The target was a DUF493 domain-containing protein from Gammaproteobacteria: MHLNEELWEFPCEFPLKVMGPSEAPLQTIFGAIINKYLPEFDPSTLGIKKSRTGKHQSVTATLWVTDKKQVLGLYEDLAAHQENSSDISLVL

The starting binder was a nanobody: QVQLVESGGGLVQAGGSLRLACIASGRTDILEVMAWFRQAPGKEREFVAAIVLEVGAAYYGESVKGRFTISRDNAKNTVYLQMNRLKPEDTAVYFCAAQRNLLPALAFPENYDFWGQGTQVTVSS

Predicted structure:
Amino acid sequence: MHLNEELWEFPCEFPLKVMGPSEAPLQTIFGAIINKYLPEFDPSTLGIKKSRTGKHQSVTATLWVTDKKQVLGLYEDLAAHQENSSDISLVL
Amino acid sequence: QVQLVESGGGLVQAGGSLRLACIASGRTDILEVMAWFRQAPGKEREFVAAIVLEVGAAYYGESVKGRFTISRDNAKNTVYLQMNRLKPEDTAVYFCAAQRNLLPALAFPENYDFWGQGTQVTVSS
Repeated sequence: MHLNEELWEFPCEFPLKVMGPSEAPLQTIFGAIINKYLPEFDPSTLGIKKSRTGKHQSVTATLWVTDKKQVLGLYEDLAAHQENSSDISLVL
Repeated sequence: QVQLVESGGGLVQAGGSLRLACIASGRTDILEVMAWFRQAPGKEREFVAAIVLEVGAAYYGESVKGRFTISRDNAKNTVYLQMNRLKPEDTAVYFCAAQRNLLPALAFPENYDFWGQGTQVTVSS
């Protein structure tokens, strides 16, 4: 068994931002993905910002993660959405 | 003690394709994410693509989405960047980077622990 020499300490804060077109239901999509792994997360707390032109939006979550599997699952599902739709254009 | 070596750069005409490879050596067991960044003269480094090695989740910068594909071969400790429909604006030095921790903000170069020397990609019009 090998170990990562720099231990990831859980629980921790995990900030995550997604971007997409302003007309996309980004808060709903992001909130649903988060709730799959963090069922008690309240999607109404998501921070939404619009670009200067109003063409794009970003949705930011500061998540409280307790397990690496939560982080891996979030990244996997967000990548699948970016691959399969135009609703998520960037994950940060 | 991780070293990253890029290969596959070169000169190509607009509309063409190139495939970059990044081979990791040393303590590769500690790596969580591998990524490509690029830097054109006079510009800041730009995020190109990242892959979460354990699950294969891939992420792209907006300017390359749909044209570039990042992939991994964990058995070879190698990550690839397939670059299709190249444009003169893609001309840059392409850097491989790797992250030990699964940190947030995969597009931010300051979150990457290890860097390659870079490979030049030049796209002529």

Residues are numbered sequentially along each chain, not by an antibody scheme. The site spanned a helical face of the target bearing K68, V71, L72, Y75, E76 and A79, strand residues including F14 and V91, and a loop containing L7 and W8. The nanobody met it with all three CDR loops and part of its framework. Every structure and outcome described here was computed, and none was measured in a laboratory. Each variant was compared with the parent sequence, the best design up to that point.

The first variant, E32V with L102T, was predicted to impair binding severely. In the parent, E32 of CDR1 formed a salt bridge with target K68, and L102 of CDR3 lay against target V71, L72 and Y75. The variant could not be placed reliably on the target. Losing the charge pair, shortening a hydrophobic side chain, or both could have been responsible.

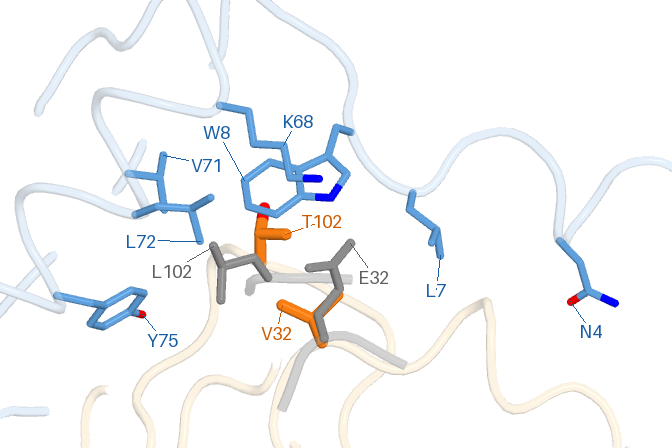
L102T and E32V near target K68, V71, L72 and Y75, with old side chains in gray, new ones in orange and target residues in blue. In every panel, a dashed line is a polar contact in that particular model; only those that persist from model to model count as bonds in the text.

With D29S and R100N, predicted binding was essentially unchanged. Neither aspartate nor serine at CDR1 position 29 held a lasting contact. In CDR3, R100 had rested against target E6, whereas asparagine only grazed E5. These peripheral contacts seemed to matter little, and the parent was retained.

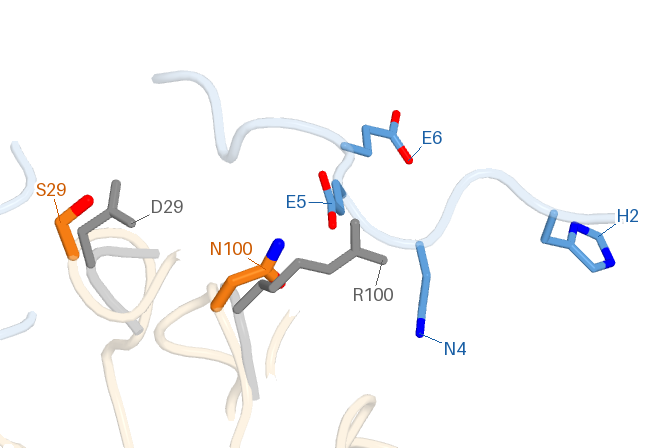
R100N and D29S, with target H2, N4, E5 and E6.

The pair E32Q and V55I was predicted to be tolerated, without a gain, and was not adopted. Glutamine replaced the salt bridge to target K68 with a hydrogen bond. In CDR2, the larger isoleucine kept valine's contact with target E76 and also reached L72, but binder E54 lost its own contact with L72. The small changes may have offset one another.

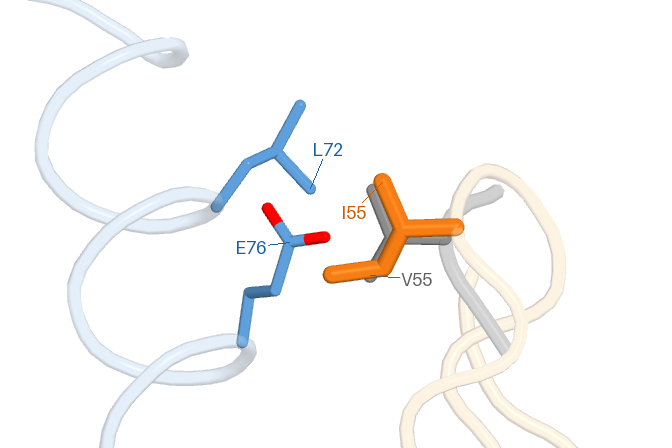
V55I beside target L72 and E76.

Combining D29Y with Y59N reduced predicted binding. Y59 of CDR2 had donated a hydrogen bond to the backbone of target Y75 and packed against Y75, A79 and V91. A short, polar asparagine would cover that surface poorly, although the variant gave no dependable structure and the new tyrosine at 29 could not be excluded as a cause.

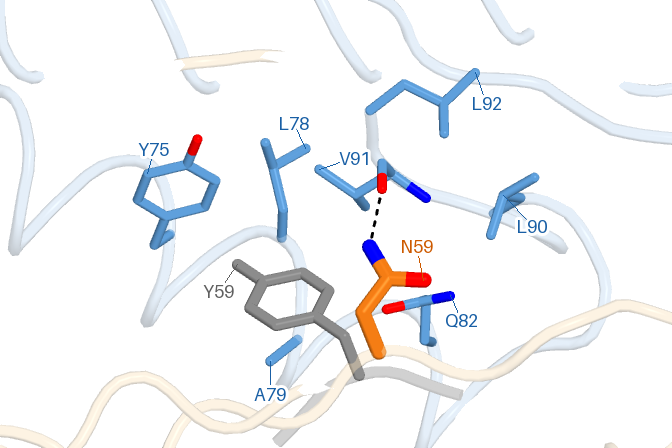
Y59N with target Y75, L78, A79 and V91.

A variant carrying Y59W and L103P was far inferior by the score. Its binding geometry was uncertain, but either replacement offered a plausible explanation. Tryptophan might crowd the space that Y59 occupied, while proline lacks a backbone NH and constrains the loop, here at a CDR3 residue whose backbone had hydrogen-bonded to target Y75.

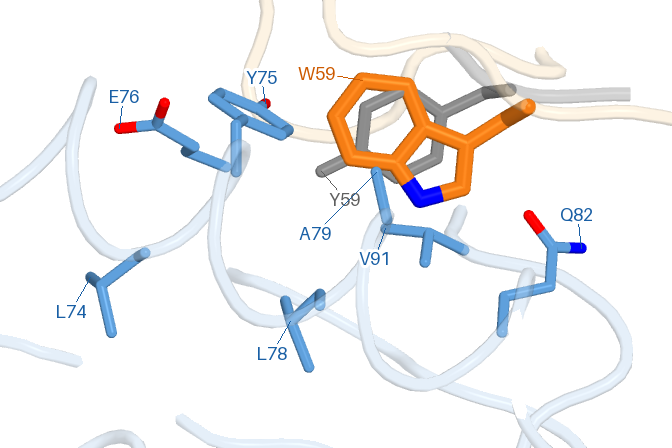
Y59W with target Y75, A79 and V91.

E32Q together with P104Y was predicted to improve binding, and this variant became the parent sequence. Q32 hydrogen-bonded to target K68 and packed against W8. Y104 gave up proline's contacts with target F14 and P15 and only brushed Y75. Around it, the backbone hydrogen bond to Y75 passed from binder L103 to L102, and L103 gained contacts with target F14 and V71. Removing the proline may have let CDR3 settle differently, though neither replacement was tested alone.

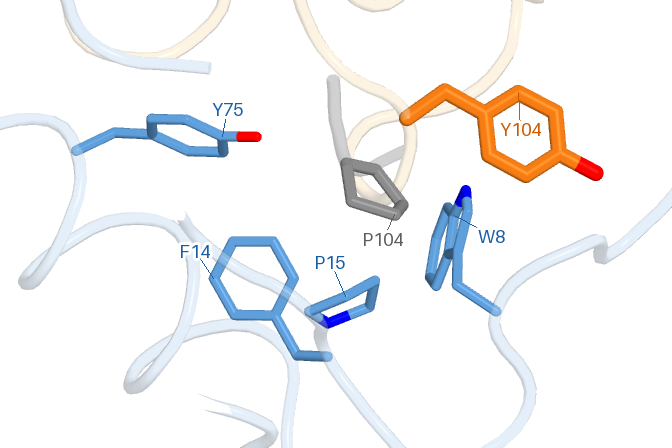
P104Y with target W8, F14, P15 and Y75.

Predicted binding fell sharply with N101Y and L106V, both in CDR3. N101 had touched target L7 and W8, but tyrosine kept only L7. L106 had packed against target Y75, whereas the shorter valine merely grazed V91. Both positions thus lost contact with an aromatic residue, which probably contributed to the decline.

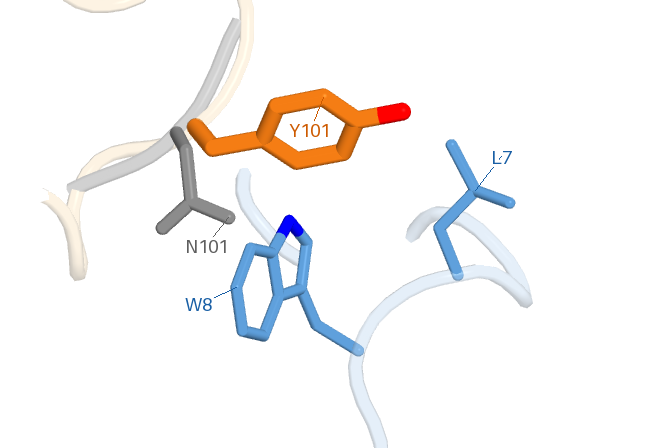
N101Y beside target L7 and W8.

The replacements A57N and L102I were predicted to be highly damaging, and no reliable complex emerged. A57 of CDR2 had sat at the edge of contact with target Y75, E76 and A79, perhaps with little room for asparagine. L102 had packed against target K68, V71, L72 and Y75. Isoleucine is equally hydrophobic but branches closer to the backbone, so it may have fitted that surface less well.

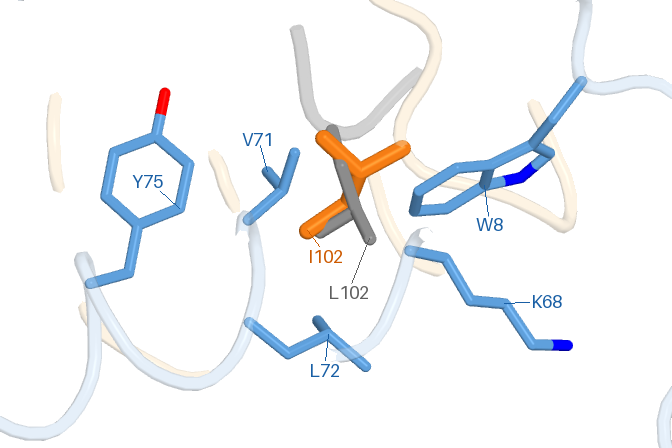
L102I with target K68, V71, L72 and Y75.

R27S with A58F also reduced predicted binding greatly. R27 of CDR1 had contacted target H2, and A58 of CDR2 had lightly touched target A79 and Q82. A phenyl ring might not fit so near the helix, but without a trustworthy model of the variant, its effect could not be separated from the loss of arginine.

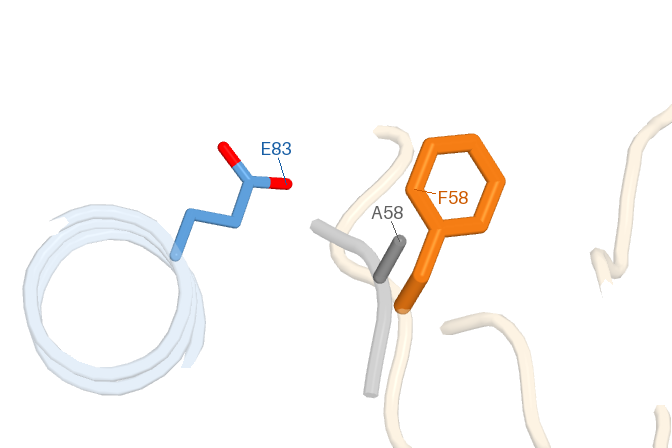
A58F near target E83.

Introducing Y59K and L106D was predicted to impair binding heavily and left the nanobody's placement unresolved. In the parent, Y59 covered target Y75, L78, A79 and V91, and L106 also lay against Y75. Both replacements put charges where the target was largely nonpolar, and the cost of stripping water from them was a likely penalty.

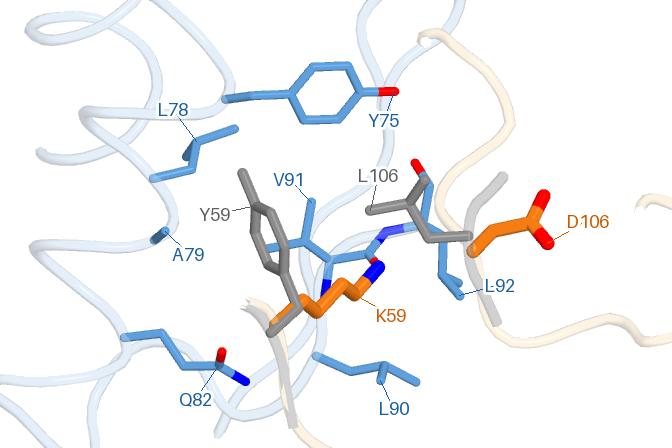
Y59K and L106D laid onto the parent's pose, with target Y75, L78, A79 and V91.

The single replacement Y59L was predicted to be strongly advantageous and was carried forward. Leucine kept the packing against target Y75, A79 and V91, while losing the L78 contact and the hydrogen bond to the Y75 backbone. Elsewhere, framework E62 gained packing against target S89, and binder L103 exchanged target V71 for C12. The hydrogen bond was evidently dispensable, and a smaller aliphatic side chain may have allowed the surfaces to seat better.

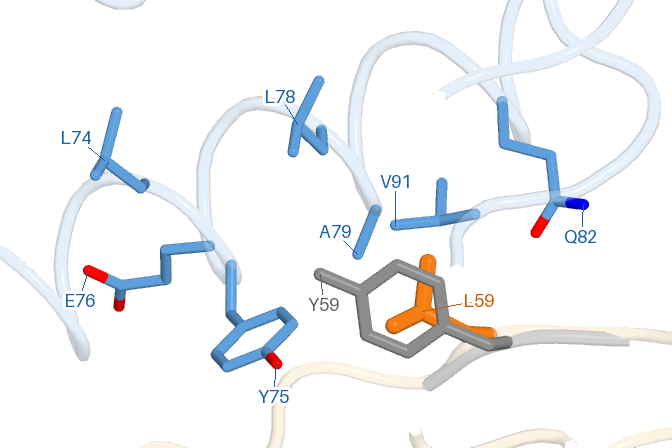
Y59L with target Y75, L78, A79 and V91.

Against this new parent, A58K with R100V was inferior by the score. Lysine, like alanine, made only marginal contact with target A79 and Q82, so its added charge found no evident partner. R100 had packed against target L7, whereas valine scarcely reached W8. The weaker hold on that loop was one possible cause.

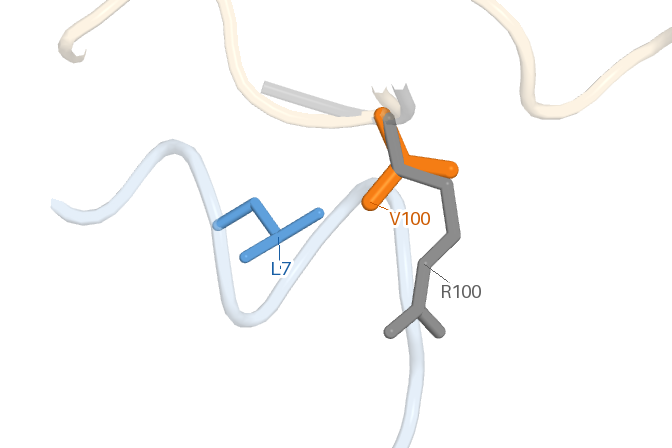
R100V near target L7.

On its own, L103Y lowered predicted binding. Leucine had packed against target C12 and F14, but tyrosine only skimmed W8 and F14. A new contact between binder N101 and target W8 did not make up the difference. The larger, rigid ring appeared to suit this strand surface less well than an aliphatic side chain.

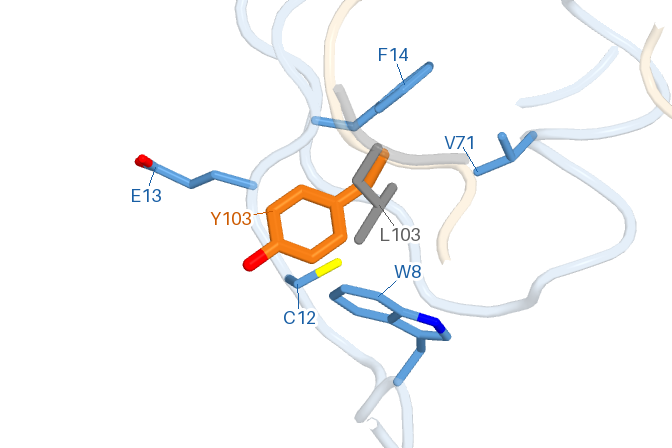
L103Y with target W8, C12 and F14.

L59H was predicted to impair binding markedly. Histidine kept leucine's contacts with target Y75, A79 and V91, and restored both the L78 contact and the hydrogen bond to the Y75 backbone, while binder L103 regained target V71. The contacts alone would not have suggested a loss. They did, however, resemble those of tyrosine, which had also trailed leucine by a wide margin, implying that this patch favored a nonpolar side chain over a hydrogen-bonding ring.

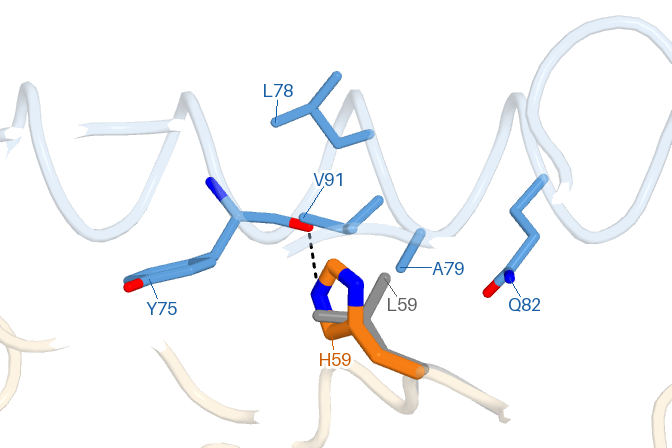
L59H with target Y75, L78, A79 and V91.

Predicted binding was improved by L103I with A105S, and both replacements entered the parent sequence. Isoleucine packed against target C12 and F14, as leucine had, and serine remained at the fringe of target L92, as alanine had. The unchanged contacts did not explain the gain or show which CDR3 replacement produced it.

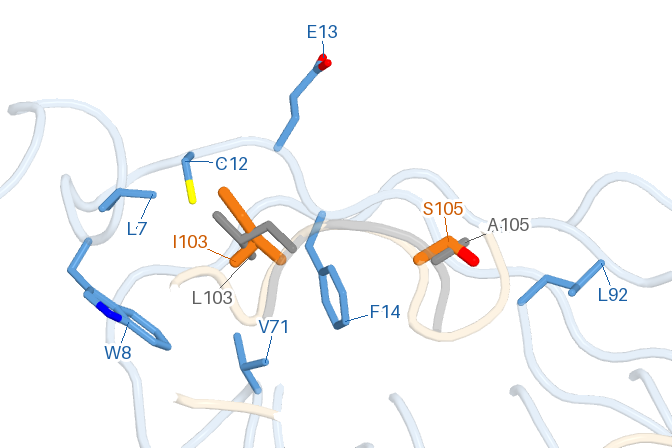
L103I and A105S with target C12, F14 and L92.

R100V alone was predicted to be damaging and was not kept. Arginine had touched target L7 and W8 only lightly, and valine made no persistent contact, although binder L102 regained a backbone hydrogen bond to target Y75. Because asparagine had been tolerated here in an earlier pair, the positive charge was probably not essential. A branched, nonpolar residue may simply have suited this peripheral loop position poorly.

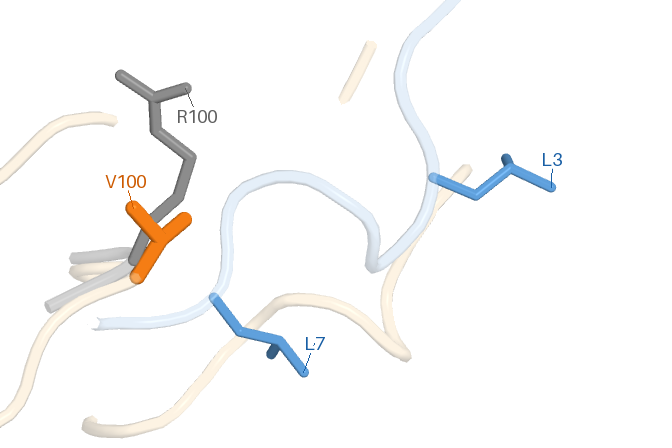
R100V with target L3 and L7.

The best design carried E32Q, Y59L, L103I, P104Y and A105S. It was far superior to the starting nanobody by the score, and its interface was modelled with confidence. Its sequence was: QVQLVESGGGLVQAGGSLRLACIASGRTDILQVMAWFRQAPGKEREFVAAIVLEVGAALYGESVKGRFTISRDNAKNTVYLQMNRLKPEDTAVYFCAAQRNLIYSLAFPENYDFWGQGTQVTVSS

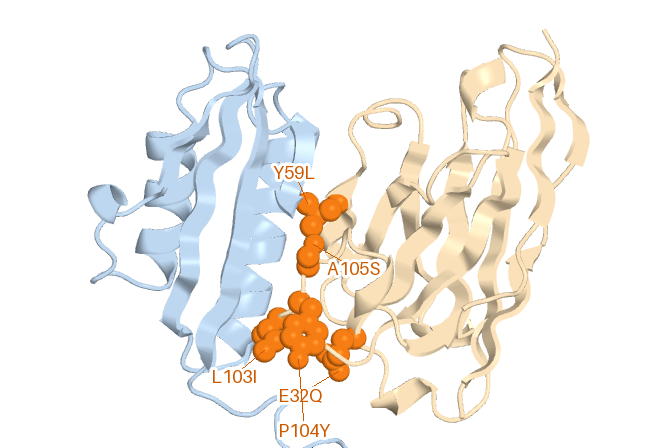
The final complex, with the target in pale blue, the binder in pale orange and side chains that differ from the start as orange spheres.

The predictions favored a binder that surrounded target Y75 with nonpolar side chains, supplied here by V52, A57, L59, L102 and L106. The clearest preference was for leucine at binder position 59, against target Y75, A79 and V91. Position 103, against target C12 and F14, did best with isoleucine or leucine. Polar contacts bordered this core: binder Q32 and E54 engaged target K68, while framework E62 hydrogen-bonded to target S89 and K65 to the backbone of Q82, S85 and I88.

The predictions argued against polar rings at binder position 59, tyrosine at 103 and valine at 100. With less certainty, because the replacements came in pairs, they favored keeping leucine at 102 and 106, asparagine at 101 and small residues at 57 and 58, while avoiding proline at 103 and 104 and charges on the nonpolar patch around target Y75.